# Mutating a minibinder against a Bacillus histidine kinase

The surface covered by this binder was a helical patch of a Bacillus histidine kinase, whose sequence here may be a single domain. It ran along a helix where glycines alternated with hydrophobic side chains, bordered by polar residues, and reached a phenylalanine on a neighbouring helix.

Target sequence: MNKWERMSQDSSFRQAYEAREKVLMDEAAKFAYAEQKGIEKGIEKGIEQGKIQLIRGMHKNGMPIEDIAKFTSLNIEEIRNILQA

Starting minibinder, 93 residues: SRRARRRVERALRRIERVLAGLPPDTPIAASPDAQERIADALGEIIALAAASPGLRGLRELPREVALALLRESGVTVREIQRLVRRIRRALRQ

Here is the predicted structure of the unmutated complex.
Amino acid sequence: MNKWERMSQDSSFRQAYEAREKVLMDEAAKFAYAEQKGIEKGIEKGIEQGKIQLIRGMHKNGMPIEDIAKFTSLNIEEIRNILQA
Amino acid sequence: SRRARRRVERALRRIERVLAGLPPDTPIAASPDAQERIADALGEIIALAAASPGLRGLRELPREVALALLRESGVTVREIQRLVRRIRRALRQ
């Protein structure tokens, strides 16, 4: 009986260890994915802010909206919306 | 002409101050404050070049970098530094 219990406990211990390792690896992967998505969103927001500031800079220095649209390949309504915000 | 040239020089100095201390391979998009300041200065340079016949040759130099800022995050400090040097060279000629 003790030999059977030791063999069973050894197998259960290894299975529990491997299961716990998998859970920790899965949680680490979820965290890394969430962090990457947060970094990607931050870069996308920075690009949008840079676009707005470029267009505002051109306009406040006298470039007409039509010329801004030609330079940026944006339509005039997009330019007006950016300048009103 | 002479006034527009001086304003372009001031805008270039603003860009250089923003870039000071940043590693050359850093994407500008990774620093939203730096990108905003550089984009604002580039917008001024583009408008001055468009409005000033003596600066007409300058318009194409900032266009590629400005359009990259509009669409992509890959523009680096080094690329902006190269643009600044090209604009200065064009102003002297």
């Amino acid at each position: 009986m003790n030999k059977w219990e030791r063999m069973s406990q050894d197998s259960s211990f290894r299975q529990a260890y491997e299961a716990r390792e998998k859970v920790l690896m899965d949680e680490a992967a979820k965290f890394a994915y969430a962090e990457q998505k947060g970094i990607e969103k931050g870069i996308e927001k920075g690009i949008e802010q840079g676009k707005i500031q470029l267009i505002r800079g051109m306009h406040k220095n006298g470039m007409p909206i039509e010329d801004i649209a030609k330079f940026t390949s944006l339509n005039i309504e997009e330019i007006r919306n950016i300048l009103q915000a | 002409s002479r006034r527009a040239r001086r304003r372009v020089e001031r805008a270039l100095r603003r860009i250089e101050r923003v870039l000071a201390g940043l590693p050359p391979d850093t994407p500008i998009a990774a620093s939203p404050d730096a990108q905003e300041r550089i984009a604002d200065a580039l917008g001024e340079i583009i408008a001055l070049a468009a409005a000033s016949p003596g600066l007409r040759g300058l318009r194409e130099l900032p266009r590629e970098v400005a359009l990259a800022l509009l669409r992509e995050s890959g523009v680096t400090v080094r690329e902006i530094q190269r643009l600044v040097r090209r604009i200065r060279r064009a102003l002297r000629q």

Nothing was measured in the lab: every structure and every effect came from a computer model. Each design was made from, and compared with, the best one so far, called the template.

## V18A

Carrying V18A, the binder was predicted to interact more strongly with the target than the starting design did. Neither valine nor alanine at this helix 1 position made a lasting target contact, so the contacts did not explain the gain. V18A entered the template.

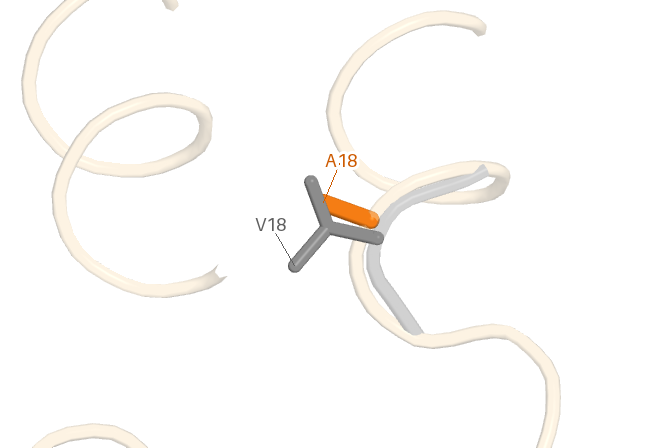
V18A, with no target residue near enough to draw; close-ups show the old side chain in gray, the new in orange and target residues in blue. These views use one predicted model apiece and draw its polar contacts as dashes; some don't hold up in repeat predictions, and the text doesn't count them.

## A29S, Q35L, A51D and E72F

The model suggested that A29S, Q35L, A51D and E72F together left affinity far lower than before. In the template, the binder's loop residue A29 lay against target G46, while Q35 in helix 2 hydrogen-bonded to that glycine's backbone and rested on target G50. Binder A51 had no stable contact, and E72 grazed target I47. Leucine cannot form the side-chain hydrogen bond, but with no reliable pose for the variant, no single mutation could be blamed.

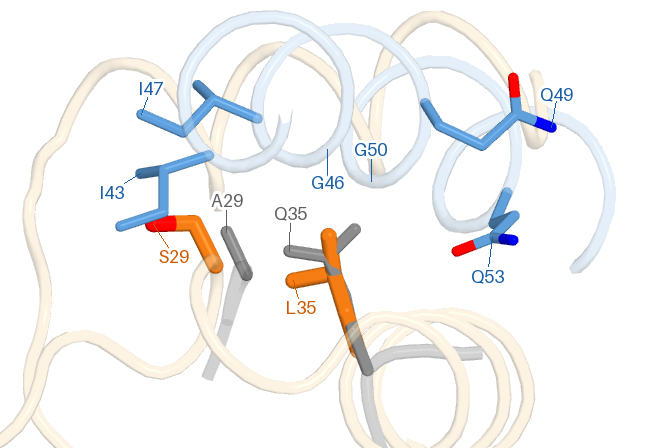
Q35L and A29S, overlaid on the template's pose, near target I43, G46, I47 and G50.

## G43V

Introduced into helix 2, G43V severely compromised the predicted affinity. The binder's glycine had lightly touched target L54, G57 and M58, and with valine the model could not place the binder confidently. A branched side chain probably did not fit where the two helices came so close.

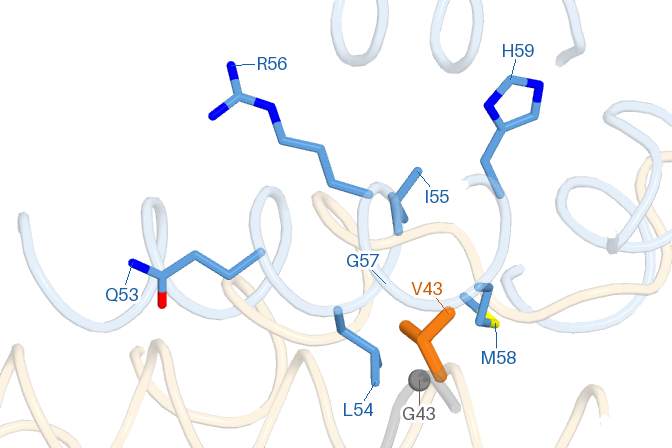
G43V, overlaid on the template's pose, facing target L54, G57 and M58.

## G43A

By the model's account, G43A seemed not to matter for binding. The new methyl group settled against target G57 and M58, and binder R63 gained a hydrogen bond to target S73. However, the binder lost the R7 hydrogen bond to target N61, the D40 salt bridge to target K60 and the A39 contact with target L54. The site apparently had room for alanine, though at no net benefit, and the template kept glycine.

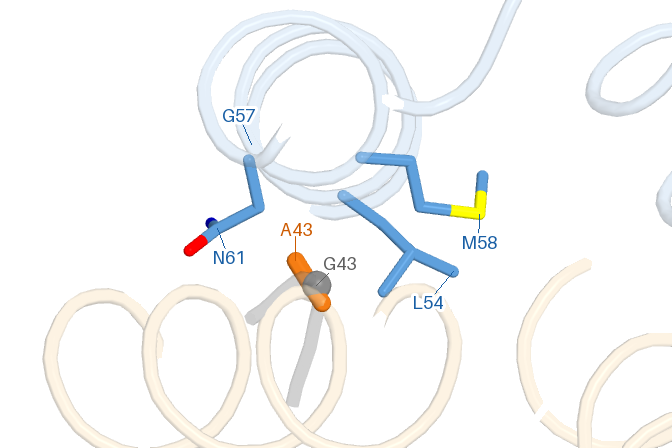
G43A beside target L54, G57, M58 and N61.

## Q35L, G43A, E72F and V77P

Combining Q35L, G43A, E72F and V77P made predicted binding weaker. Binder L35 lay on target G46 and G50 without glutamine's hydrogen bond, and A43 again met target G57 and M58. Binder F72 only brushed target I47, and P77 made no lasting contact. The binder's R7 also let go of target N61, and A39 of target L54. Since G43A alone had been neutral, the missing bond at position 35 or a proline disturbing helix 4 were plausible causes.

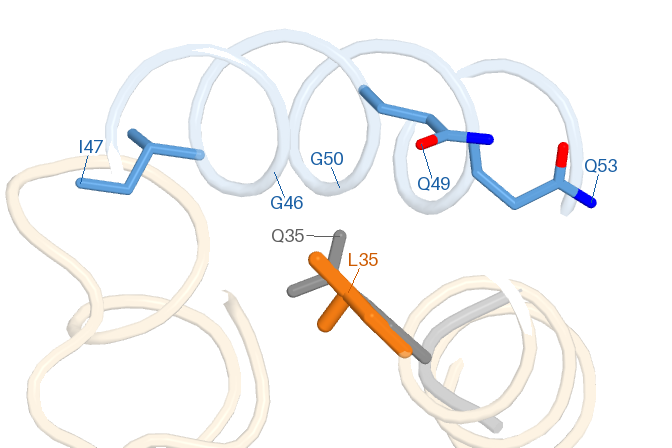
Q35L near target G46, Q49 and G50.

## A39K

With A39K, the binder's modelled interaction was much weaker than the template's. This helix 2 alanine had nestled against target Q53 and L54, whereas the lysine variant yielded no trustworthy pose. A long, charged side chain was probably too much for such a snug, partly hydrophobic site.

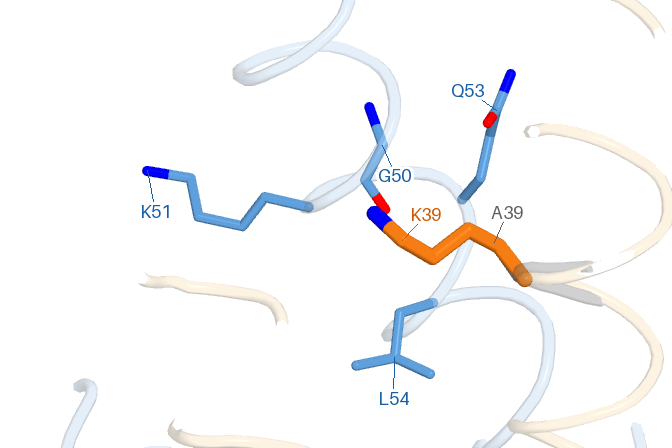
A39K among target G50, K51, Q53 and L54.

## P32E, Q35S, I46L and L58I

The model suggested that P32E, Q35S, I46L and L58I lowered affinity. In helix 2, binder E32 reached target K45 and Q49, which proline had not, while S35 touched target G46 but lost the hydrogen bond. Binder L46 kept target M58 and exchanged M63 for F71. Position 58 in helix 3 still had no stable contact. The added contacts evidently did not offset the cost, whose source remained uncertain.

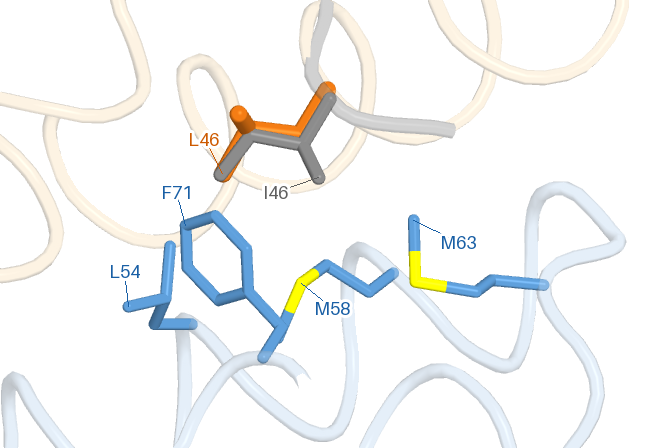
I46L among target L54, M58, M63 and F71.

## E36D, A39V, E44R and L70E

Introduced together, E36D, A39V, E44R and L70E gave a sharply reduced computed affinity. The shorter binder D36 hardly reached target Q53, although V39 retained alanine's partners, target Q53 and L54. Binder R44 still met target N61 but brought a positive charge close to target K60, a likely repulsion. In helix 3, binder E70 held target K51 more loosely than leucine had. Contacts shifted elsewhere too, including loss of the bond from binder R7 to target N61. The template stayed unchanged.

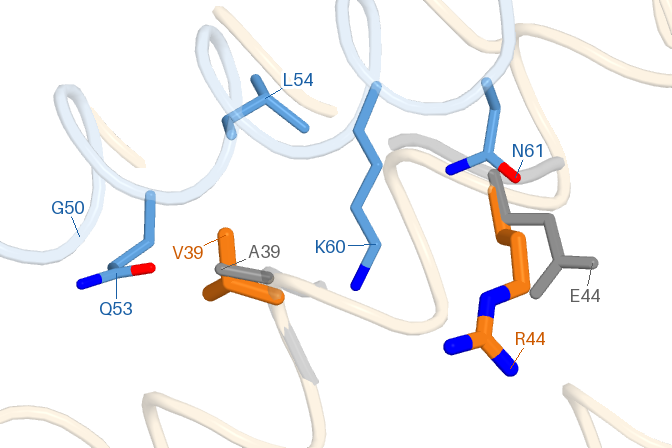
A39V and E44R with target Q53, L54, K60 and N61.

## P62A

In the model, P62A seemed to help binding. The proline in helix 3 had made no persistent contact, whereas alanine rested on target F71. Binder P27 also gained target I43, while A39 lost target L54. Alanine may have let the helix sit better against the aromatic ring. P62A joined V18A in the template.

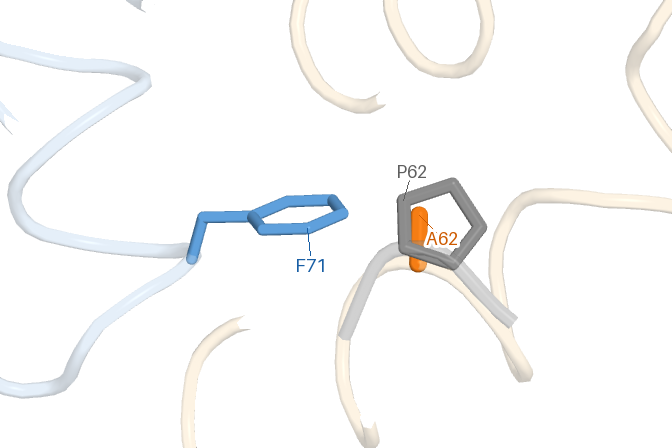
P62A next to target F71.

## A30L, Q35N, V65F and R92N

The set A30L, Q35N, V65F and R92N made predicted binding stronger. In the binder's loop, A30 had only skimmed target I43, but leucine covered both G42 and I43, suiting that nonpolar stretch. Binder N35 kept the hydrogen bond to the target G46 backbone, though not the contact with G50. Neither F65 nor N92 made a lasting contact.

Elsewhere, binder A39 gained target G50 and L54, and binder L42 also met L54, while binder A29 and L70 shed some contacts. The leucine was an appealing explanation, but it was never tested alone. All four mutations passed into the template.

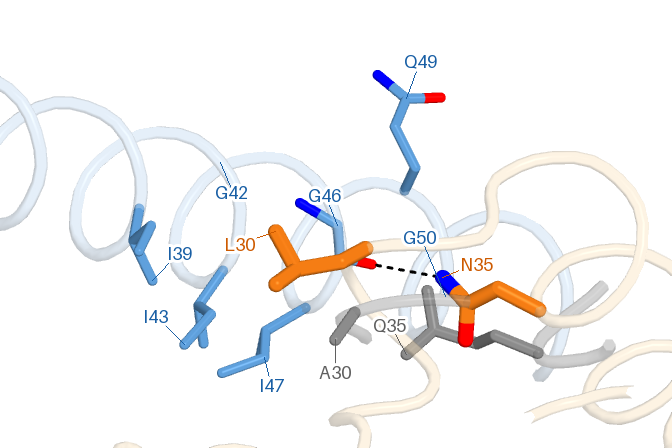
Q35N and A30L along target G42, I43, G46 and G50.

## I38V

Carrying I38V, the binder roughly matched the template in predicted affinity. Although it lay in helix 2, this position had no steady hold on the target with either side chain, so removing a methyl group probably changed little. Isoleucine was retained.

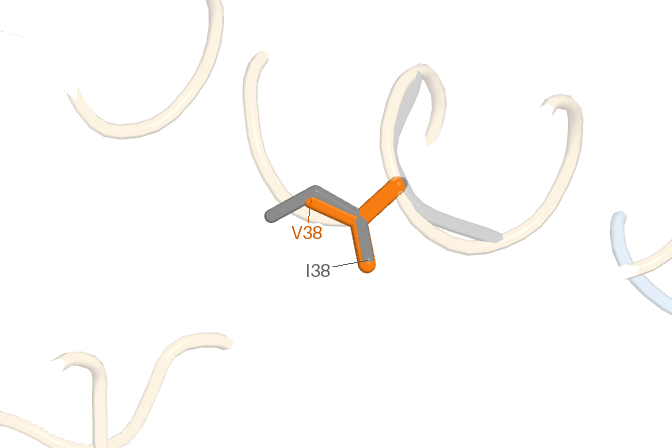
I38V, with no target residue close enough to appear.

## L42R

The model suggested that L42R left affinity far below the template's. The helix 2 leucine had leaned on target L54, which arginine scarcely touched. Binder A66 also lost target F71, although R63 gained a hydrogen bond to target S73. Placing a charge in a hydrophobic spot was the likely problem.

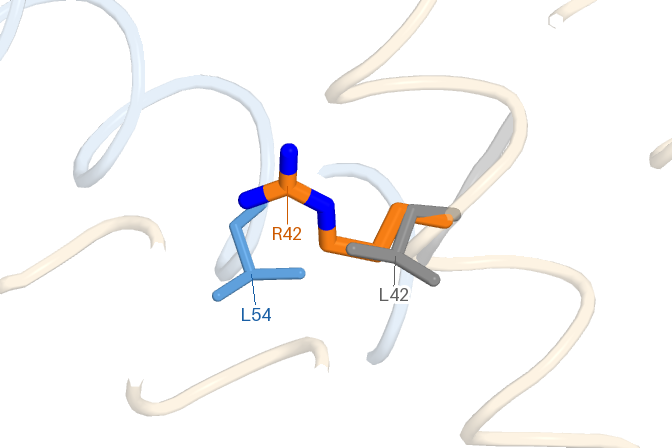
L42R beside target L54.

## A47L, A62V, R63Q and L70I

Introduced as a group, A47L, A62V, R63Q and L70I badly compromised the modelled affinity. Binder L47 still met target N61, V62 touched target F71 only lightly, as alanine did in this template, and Q63 preserved arginine's packing and backbone hydrogen bond there. Binder I70 kept target K51 and added T72 and L74. However, binder A39 lost target G50 and L54, and R7 lost target N61. Added bulk may have displaced helix 2, but the contacts identified no single culprit.

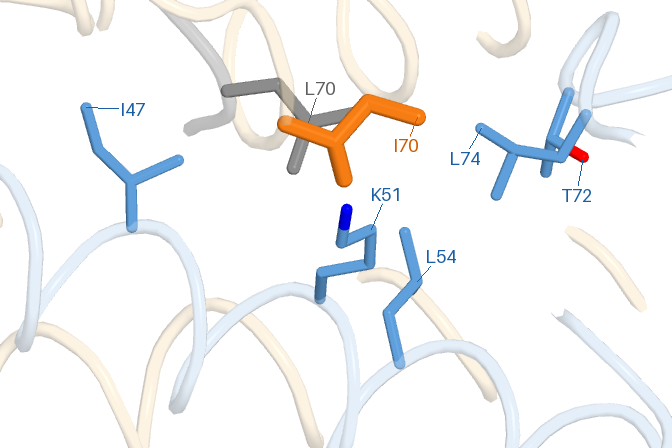
L70I among target K51, L54, T72 and L74.

## E36H, L42F, R63P and L70E

Taken together, E36H, L42F, R63P and L70E seemed to make little difference to predicted binding. Binder H36 added a hydrogen bond to target Q53, while F42 made only faint contact with target L54, which binder L69 picked up and A39 lost. Binder P63 stayed on target F71 without the hydrogen bond, and E70 remained against target K51. Gains and losses may have cancelled. Glutamate at position 70 was thus tolerable in this setting, and the template was kept.

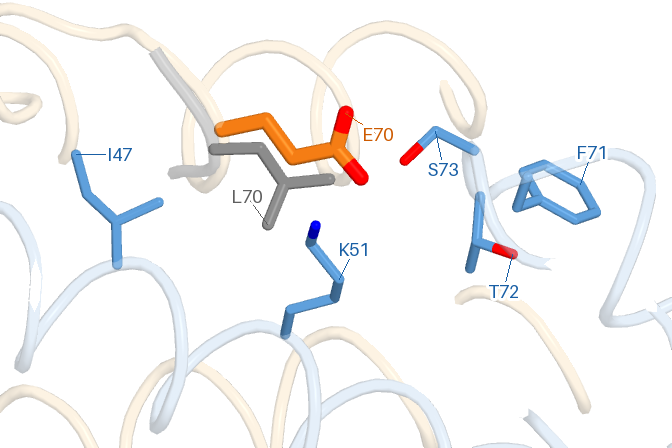
L70E near target I47, K51 and T72.

## E36R

E36R made computed binding essentially no different. Arginine at this helix 2 position lay against target Q53 just as glutamate had. With an uncharged partner, reach plausibly mattered more than charge. Glutamate stayed in the template.

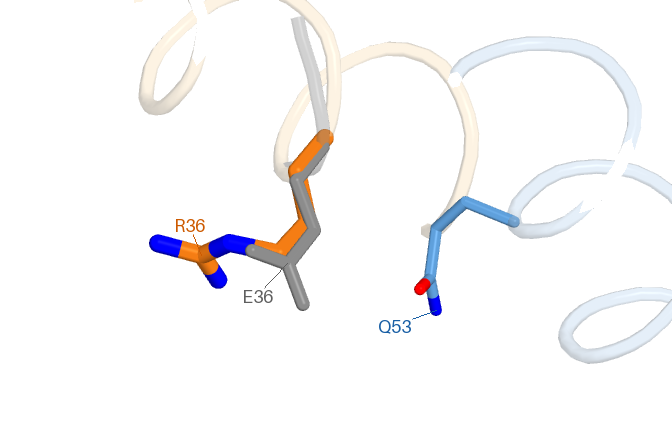
E36R against target Q53.

## N35L, E36L, E44Q and I46D

Bearing N35L, E36L, E44Q and I46D, all in helix 2, the binder was predicted to interact far more weakly than the template. Binder N35 had bonded to the target G46 backbone, E36 and E44 had rested on target Q53 and N61, and I46 had packed against target M58, M63 and F71. The variant had no dependable pose. Aspartate in that hydrophobic cluster was the leading suspect, though none of these mutations was tested alone.

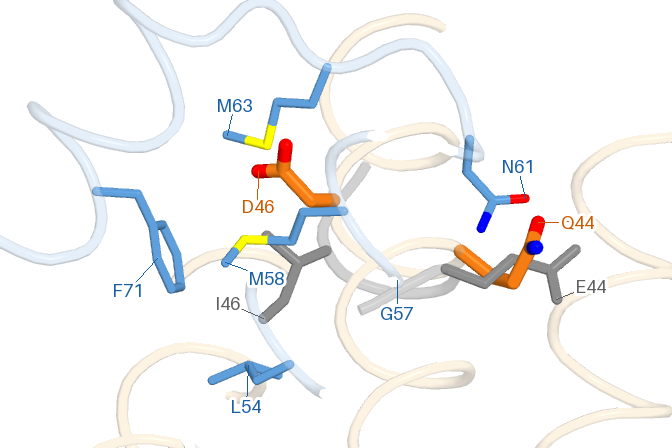
I46D and E44Q, overlaid on the template's pose, near target M58, N61, M63 and F71.

## The final design

The best design carried V18A, A30L, Q35N, P62A, V65F and R92N. Its interface was modelled with confidence, and its predicted binding was far better than at the start.

Final sequence: SRRARRRVERALRRIERALAGLPPDTPIALSPDANERIADALGEIIALAAASPGLRGLRELAREFALALLRESGVTVREIQRLVRRIRRALNQ

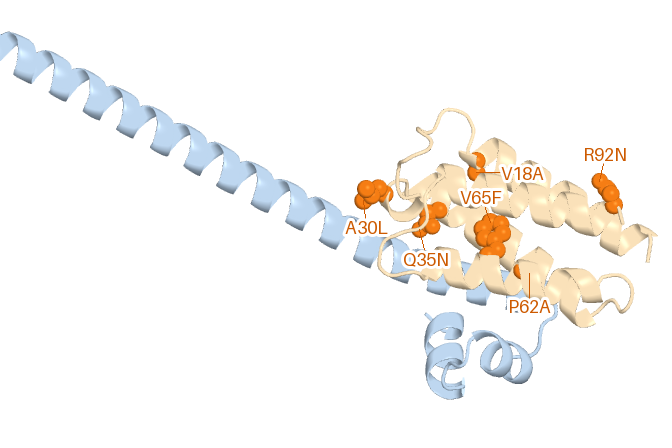
The final complex, with the target in pale blue, the binder in pale orange and side chains that differ from the start as orange spheres.

## What the predictions favored

Helix 2 carried much of the interface. The predictions favored small residues where it approached the target most closely: alanine at binder position 39, and glycine or alanine at 43. They favored hydrophobic side chains at binder 42, facing target L54, and 46, facing target M58, M63 and F71. On either side, the best design placed binder L30 over target G42 and I43, and alanine at binder 62 near target F71, which binder R63 and A66 contacted.

At the polar edges, an amide at binder 35 bonded to the target G46 backbone. Every design that replaced it with leucine or serine fared worse, though always alongside other mutations. Binder R7 and D40 paired with target N61 and K60, but both bonds could be lost without a net penalty, and binder position 36 accepted either charge.

The clearest things to avoid were valine at binder 43, lysine at 39 and arginine at 42. With less certainty, the predictions also disfavored an acid at binder 46 and a positive charge at 44, close to target K60.